The target was ferredoxin: MTKYKVTYDRDGCISAAACVAVNAKWWVLDAADGRANLLNAEKNPETGLFEVIIGEGELAAMKAAAEVCPVLIIHIYNAETGEQVF

The starting antibody Fv, with heavy (HC) and light (LC) chains each numbered sequentially, was: VH: QVHLVQSGSELKKPGASVKVSCKASGYTLTISGLKWVRQAPGQGLEWMGWIFPVNGNPAYAQGFTGRFVFSLDTSVDTAFLEISSLKTEDTGIYYCATWVPIRDPDDPDRFIAVEVWGRGTLVTVSS VL: QSVLTQPPSASGTPGQSVNISCSGSSSSSDRLQAYWYQQLPGTAPKLLIYRSTSRHSGVPDRFSGSKSDTSASLAISGLRSEDEADYYCATIDTSRKRYLFGGGTKLTVL

Backbone model:
């Protein structure tokens, strides 16, 4: 089934916590600096962005988290085609 | 509903200190990066910096790194701005603002992010 | 550092449209994320637009935001006398964790 790549610029997080409120399955606040962590993500050493692959069943909840963030730091792509879907 | 309730007006002389409070009401889980904004009389908005609730770490804008101190008391959901050695050019309205997640009024099953502002605290510094 | 430039004033008549520009002087022009505020006299600023194009909760659709390389624009269609206010653009520089306001635009509705 279709897979999606989520990218997250953690350095840009302003600790709004809306993503956690909307999608606690994938987002948690870090106790050390108050920024959100994207769970199961790995940092891409070339871009500095955190990335995770999610299934089609997770897309709606992840879009909701990205939509409520007041800063444009969460993006979602079709993992096979690279088409940006958020 | 969610409010940021700021302390009342202050009249001070140069050299004094003032402490402005900004209390969150109706929201206790996520006072996110709370920003402070100054507006001198007849002037525009000026970002002073922000404080992050988890570790209480402030970040100050250039020009606000000396006499201005942000602090946070999470036990009462209140942010504070303290200004020491007040100058007449410190006269102005001081606002606090933060983002909060709320349930969408048009669709309560859904969350949206809103930015909430306090009504401002007038600080007047005159001899 | 970065400066957000707005025209100091703008005007229109009821029913018309007006655009208020906001331009940055930063070298990283494709990273401008604009926020637009309305400030009525004697009141706190009210957020109208966030992330350049998203309307804040409760804001009528006659307010809209757009962005190009180094600039952003607030459009107000169907002007009303109640739109007479000061309008500020702002941006978040996420790499430096800074918030920056423009100088403001005084909108007069004649």
């Amino acid at each position: 089934m279709t897979k999606y790549k989520v990218t997250y610029d953690r350095d840009g997080c302003i600790s709004a916590a809306a993503c956690v409120a909307v999608n606690a399955k994938w987002w948690v606040l870090d106790a050390a600096d108050g920024r959100a962590n994207l769970l199961n993500a790995e940092k891409n050493p070339e871009t500095g962005l955190f990335e995770v692959i999610i299934g089609e069943g997770e897309l709606a909840a992840m879009k909701a988290a990205a939509e409520v963030c007041p800063v444009l730091i969460i993006h979602i792509y079709n993992a096979e085609t690279g088409e940006q879907v958020f | 509903q969610v409010h940021l309730v700021q302390s009342g007006s202050e009249l001070k002389k140069p050299g004094a200190s003032v402490k402005v409070s900004c209390k969150a009401s109706g929201y206790t889980l996520t006072i996110s990066g709370l920003k402070w904004v100054r507006q001198a009389p007849g002037q525009g908005l000026e970002w002073m910096g922000w404080i992050f609730p988890v570790n209480g770490n402030p970040a100050y804008a250039q020009g606000f790194t000396g006499r201005f101190v942000f602090s946070l008391d999470t036990s009462v959901d209140t942010a504070f701005l303290e200004i020491s050695s007040l100058k007449t050019e410190d006269t102005g309205i001081y606002y606090c603002a933060t983002w909060v997640p709320i349930r969408d009024p048009d669709d309560p099953d859904r969350f949206i992010a809103v930015e909430v502002w306090g009504r401002g605290t007038l600080v007047t510094v005159s001899s | 550092q970065s400066v957000l430039t707005q025209p100091p004033s703008a005007s229109g008549t009821p029913g018309q449209s007006v655009n208020i520009s906001c331009s940055g002087s930063s070298s990283s022009s494709d990273r401008l994320q604009a926020y637009w505020y309305q400030q009525l006299p004697g009141t706190a600023p009210k957020l109208l637009i966030y992330r350049s194009t998203s309307r804040h909760s409760g804001v009528p659709d006659r307010f809209s935001g757009s962005k190009s390389d180094t600039s952003a624009s607030l459009a107000i269609s169907g002007l009303r006398s109640e739109d007479e206010a000061d309008y500020y653009c702002a941006t978040i520089d996420t790499s430096r964790k800074r918030y920056l306001f423009g100088g403001g635009t005084k909108l007069t509705v004649l």

All structures and outcomes described here were computed, and none was measured experimentally.

The first step, LC p.Gln33Lys in CDR-L1, was predicted to impair binding. Neither the starting design nor the variant could be placed reliably on the target, so no contact explained the difference. The starting design remained the parent, the best design so far, on which each step was built.

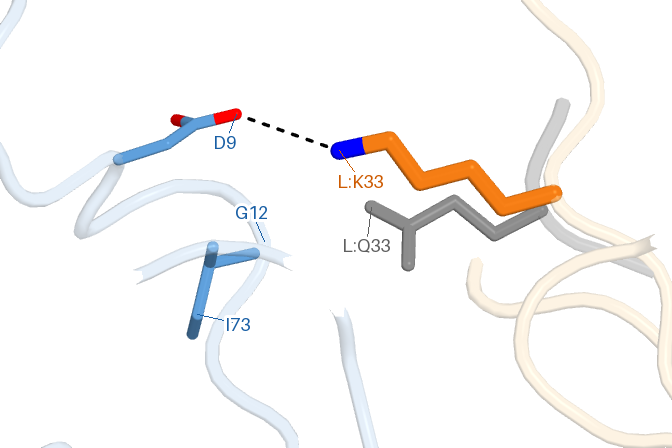
LC p.Gln33Lys near target Asp9, Gly12 and Ile73, with the old binder laid onto the new pose (old side chain gray, new orange, target residues blue). Throughout, dashed lines are the polar contacts of just the one model drawn; the description keeps to bonds found in a majority of the models.

With LC p.Arg51Asn in CDR-L2, predicted affinity decreased. The edit removed a positive charge, but both poses were too uncertain to identify a partner for it. The arginine was retained.

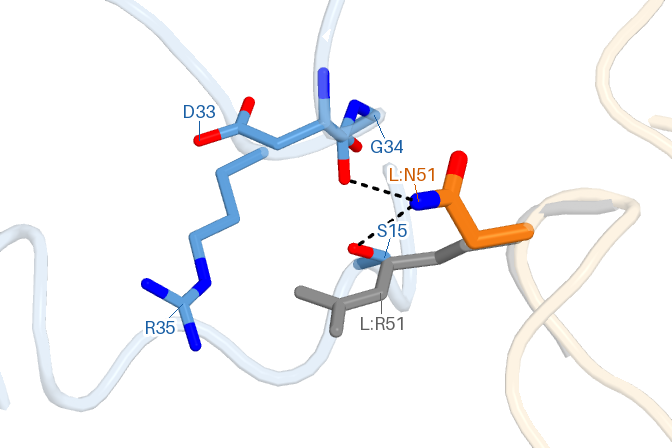
LC p.Arg51Asn near target Ser15, Asp33, Gly34 and Arg35, with the old binder laid onto the new pose.

HC p.Gly33Ala in CDR-H1 was predicted to improve binding. A well-defined pose emerged, in which the alanine rested against target Ser15 and shared a backbone-to-backbone hydrogen bond with it. Alanine is less flexible than glycine and may have steadied the loop for this pairing. The variant became the parent.

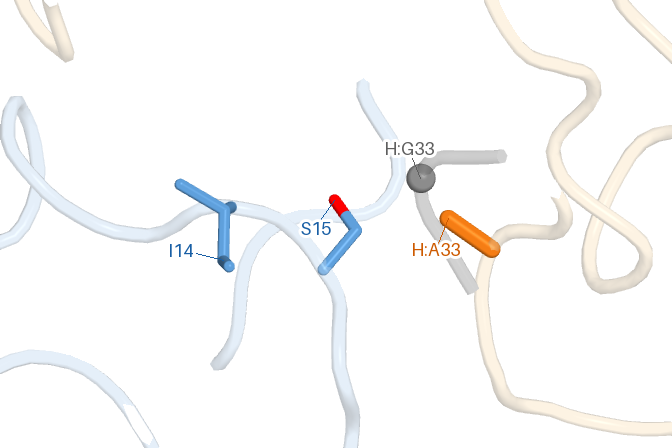
HC p.Gly33Ala with target Ile14 and Ser15.

HC p.Trp50Arg in CDR-H2 was predicted to destabilize the complex severely. The tryptophan had lain against target Ile14, whereas the arginine variant had no dependable pose. A flexible, charged side chain was probably a poor cover for this hydrophobic residue, and the edit was discarded.

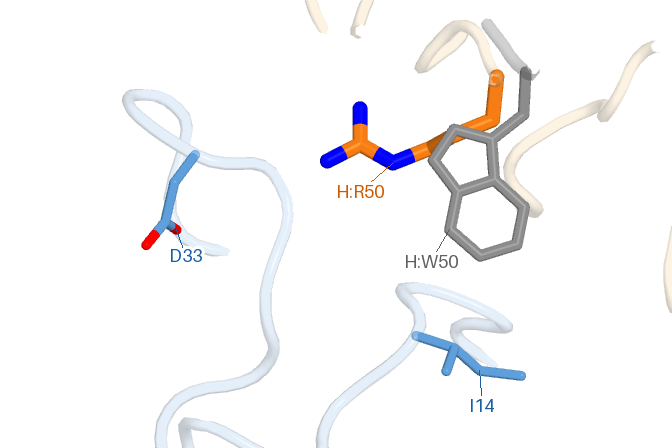
HC p.Trp50Arg with target Ile14 and Asp33.

Predicted affinity increased greatly with HC p.Ile31Gly + LC p.Tyr35Trp + LC p.Ile92Tyr. In CDR-H1, glycine only grazed target Ser15, Ala17 and Leu29, where isoleucine had pressed against the latter two. In CDR-L1, a hydrogen bond to the target Pro70 backbone gave way to tryptophan packing against target Ile14 and Val71. In CDR-L3, tyrosine kept the contact with target Ile14 and extended it to Gly12.

Elsewhere, HC Trp99 reached target Ile14 and HC Ser32 met target Ala16, while a few contacts lapsed, including that of LC Lys97 with target Arg35. Fuller aromatic enclosure of target Ile14 plausibly contributed, although the edits were not separated. All three were carried forward.

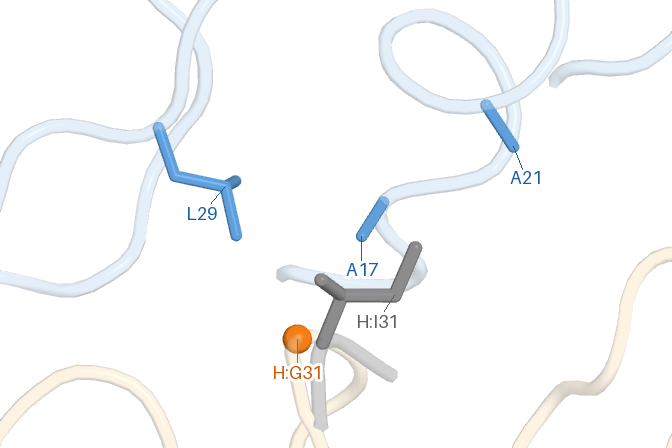
HC p.Ile31Gly with target Ala17, Ala21 and Leu29.

The LC p.Tyr92Arg variant was predicted to bind much worse. The ring had covered target Gly12 and Ile14, and without it the pose became uncertain. As at HC position 50, placing a charge beside target Ile14 appeared costly, so tyrosine stayed.

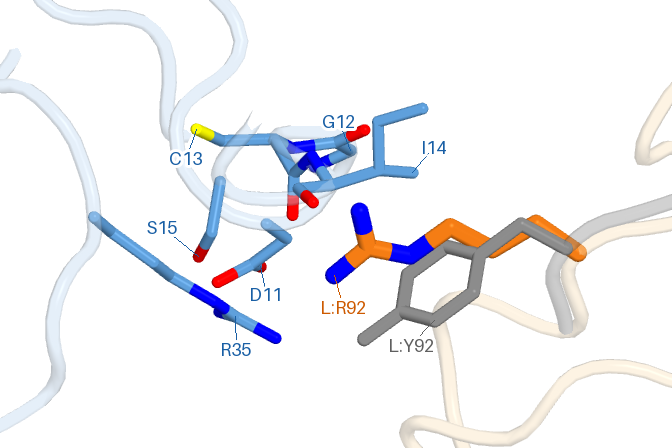
LC p.Tyr92Arg laid onto the earlier design's pose, with target Asp11 to Ser15 and Arg35.

HC p.Trp99Tyr + HC p.Phe111Tyr + LC p.Ser95Ile was predicted to stabilize the complex. The two CDR-H3 tyrosines preserved their predecessors' contacts, position 99 with target Ile14, Ala16 and Pro70, and position 111 with target Val22. LC position 95 in CDR-L3 had no consistent partner before or after.

The new contacts arose nearby: HC Arg110 settled against target Glu67, and LC Lys97 formed a salt bridge and a backbone hydrogen bond with target Asp11. The benefit may therefore have been indirect, and no single edit could be credited. This variant became the parent.

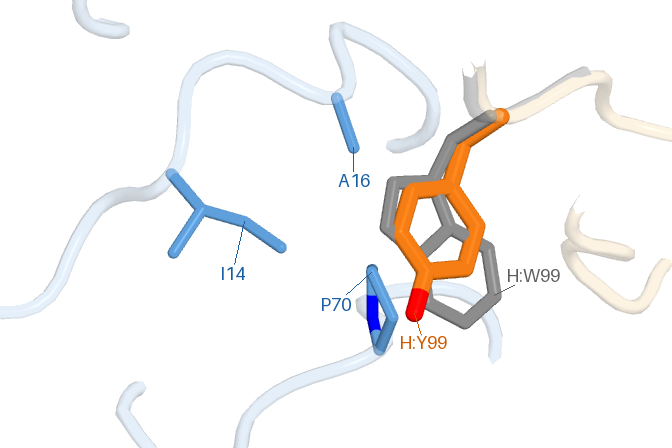
HC p.Trp99Tyr with target Ile14, Ala16 and Pro70.

HC p.Ser32Gly in CDR-H1 left predicted affinity essentially unchanged. Serine had packed against target Ala16 and hydrogen-bonded to its backbone, while glycine merely brushed target Ser15, Ala16 and Ala17. A new contact between HC Pro101 and target Ala18 may have compensated. The parent was kept.

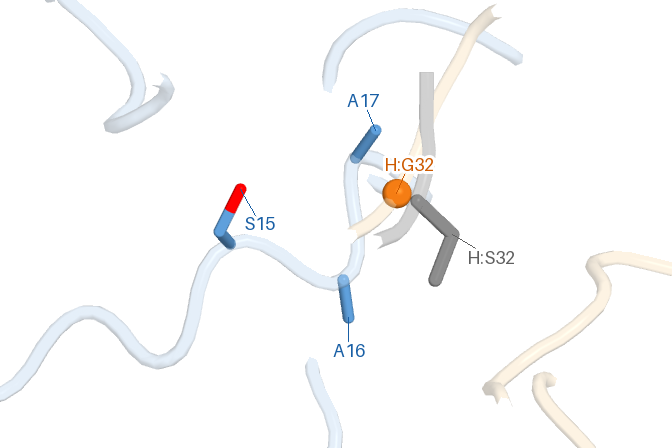
HC p.Ser32Gly with target Ser15, Ala16 and Ala17.

LC p.Tyr92His was predicted to impair binding markedly. Histidine still touched target Ile14 but no longer Gly12, and HC Trp50 also lost its hold on target Ile14. New hydrogen bonds from LC Thr94 to target Asp11 and Arg35 evidently did not make up for this and other losses. The smaller, more polar ring seemed to fill the site less well, and it was not adopted.

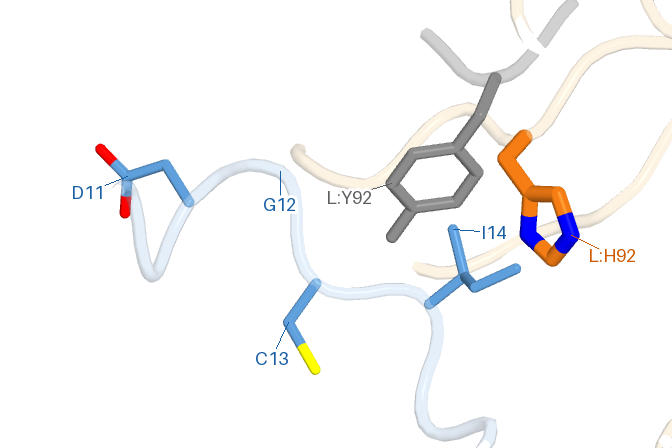
LC p.Tyr92His with target Asp11, Gly12, Cys13 and Ile14.

For HC p.Arg110Asp + HC p.Ile112Val + LC p.Tyr50Phe, predicted affinity decreased sharply. The charge reversal in CDR-H3 abolished packing and a salt bridge with target Glu67, and LC Lys97 also let go of target Asp11. The other edits changed little locally: HC position 112 still only skimmed target Val68, and LC framework position 50 still lay against target Pro70. Losing the charge pairs was the likeliest cause, though this was not isolated. None of the edits was kept.

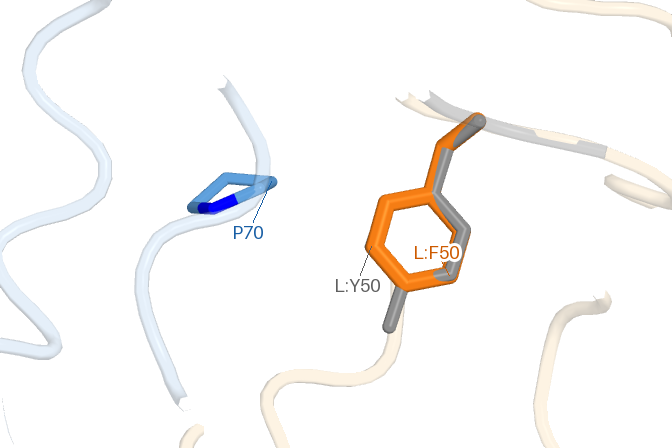
LC p.Tyr50Phe with target Pro70.

LC p.Tyr92Arg, now made on the current parent, was predicted to destabilize the complex strongly. The tyrosine's packing on target Gly12 and Ile14 again gave way to an unresolved pose, suggesting that the contacts gained in the meantime could not replace it. The edit was rejected.

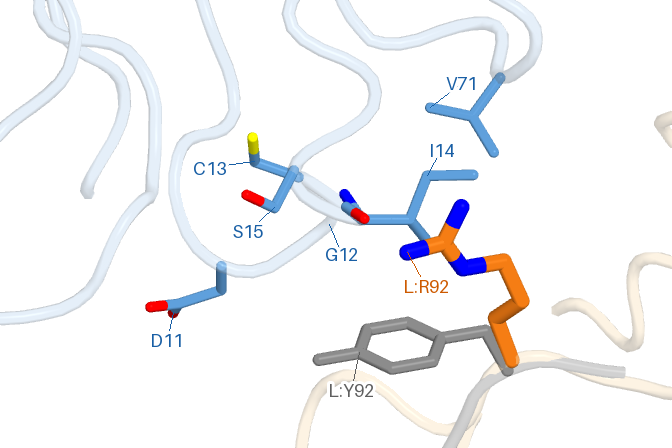
LC p.Tyr92Arg laid onto the earlier design's pose, with target Asp11 to Ser15 and Val71.

The combination HC p.Ser32Ile + HC p.Tyr99Pro + HC p.Ala113Tyr was predicted to bind far worse, and yielded no reliable pose. Bulky side chains had replaced small ones lying against target Ala16 and Val68, while proline removed the ring spanning target Ile14, Ala16 and Pro70. Crowding, lost packing or a distorted CDR-H3 could each have been responsible. The parent stood.

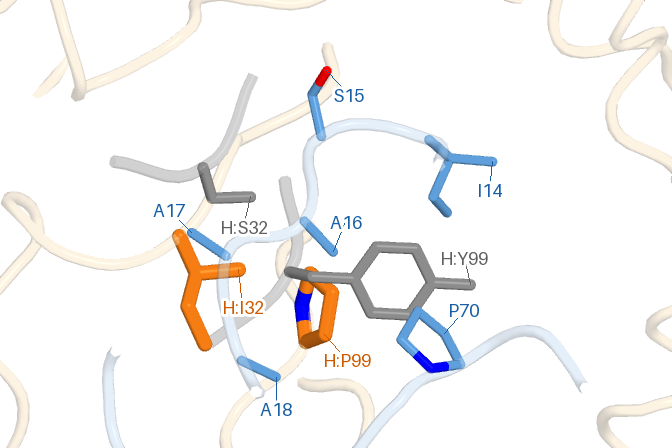
HC p.Ser32Ile + HC p.Tyr99Pro with target Ile14 to Ala18 and Pro70.

HC p.Tyr99Met + HC p.Tyr111Phe + LC p.Arg31Tyr was predicted to impair binding substantially. Methionine retained target Ala16 and Pro70 but missed Ile14, and the CDR-L1 tyrosine forfeited the arginine's salt bridge with target Asp9. Phenylalanine still met target Val22, though neighboring HC Arg110 stopped packing against target Glu67. Both hydrophobic and electrostatic losses may have mattered, and the set was dropped.

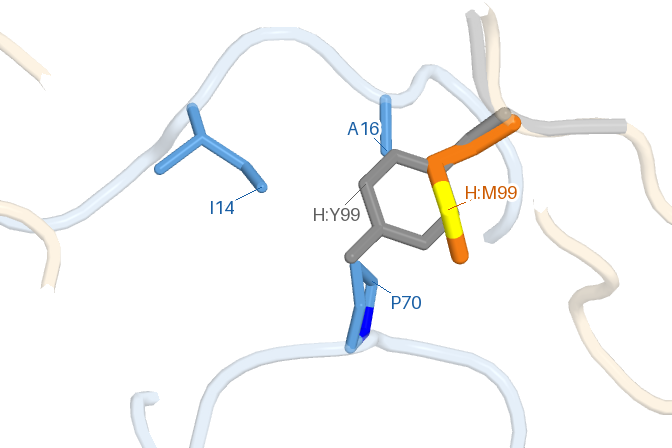
HC p.Tyr99Met with target Ile14, Ala16 and Pro70.

The LC p.Arg51Lys variant was predicted to bind about as well as the parent. Lysine lost the arginine's hydrogen bonds to the backbone of target Glu67 and Cys69, yet still lay along target Pro70, Val71 and Leu72. Together with the poorer asparagine variant in the starting design, this suggested that length or positive charge mattered more than those bonds. The parent kept its arginine.

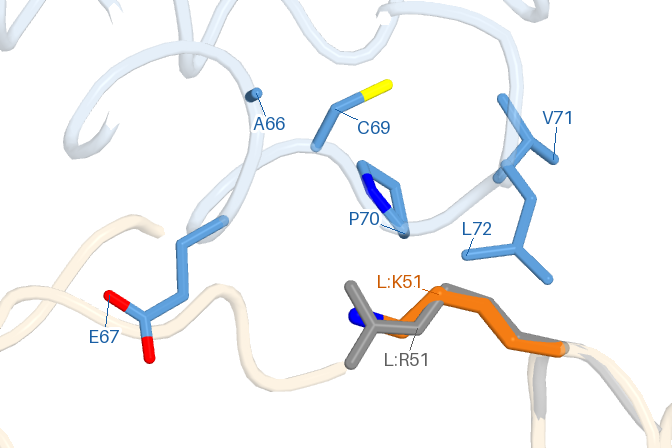
LC p.Arg51Lys with target Ala66, Glu67 and Cys69 to Leu72.

With LC p.Tyr99Ser in CDR-L3, predicted affinity decreased steeply. This tyrosine had also flanked target Ile14, and the serine variant could not be positioned with confidence. The short, polar side chain probably left a gap beside the isoleucine, and the edit was set aside.

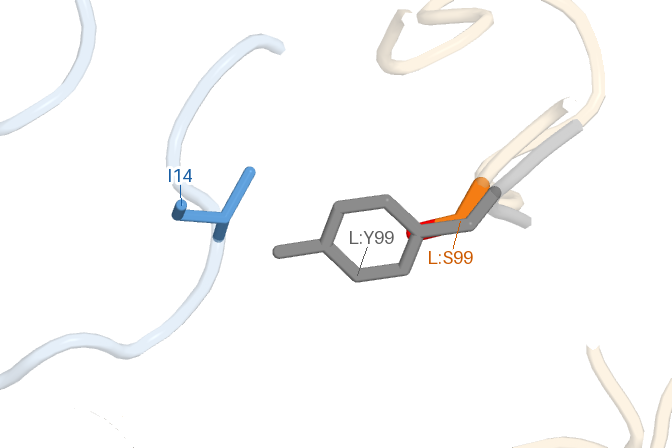
LC p.Tyr99Ser with target Ile14.

The best design overall came from the seventh step and was predicted to bind far better than the starting Fv. It carried HC p.Ile31Gly + p.Gly33Ala + p.Trp99Tyr + p.Phe111Tyr and LC p.Tyr35Trp + p.Ile92Tyr + p.Ser95Ile, giving the sequence: VH: QVHLVQSGSELKKPGASVKVSCKASGYTLTGSALKWVRQAPGQGLEWMGWIFPVNGNPAYAQGFTGRFVFSLDTSVDTAFLEISSLKTEDTGIYYCATYVPIRDPDDPDRYIAVEVWGRGTLVTVSS VL: QSVLTQPPSASGTPGQSVNISCSGSSSSSDRLQAWWYQQLPGTAPKLLIYRSTSRHSGVPDRFSGSKSDTSASLAISGLRSEDEADYYCATYDTIRKRYLFGGGTKLTVL

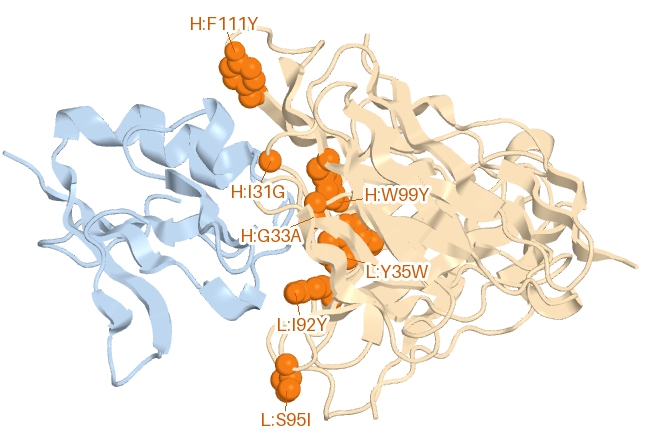
The whole final complex, with the target pale blue, the binder pale orange and side chains differing from the start as orange spheres.

Above all, the predictions favored large aromatic side chains around target Ile14, supplied by HC Trp50, HC Tyr99, LC Tyr92 and LC Tyr99. Beside it, they favored small residues at HC positions 31 to 33, with alanine at 33 pairing with the target Ser15 backbone. Target Pro70 to Leu72 formed a second hydrophobic patch, covered by LC Gln33, Trp35, Tyr50 and a long basic residue at LC position 51. The acidic target residues Asp9, Asp11 and Glu67 were matched by LC Arg31, LC Lys97 and HC Arg110, although support for these pairs came only from combined edits.

The predictions most clearly disfavored charged or smaller polar replacements for the rings around target Ile14. More tentatively, they argued against removing positive charges opposite the acidic residues and against adding bulk at HC positions 32 and 113.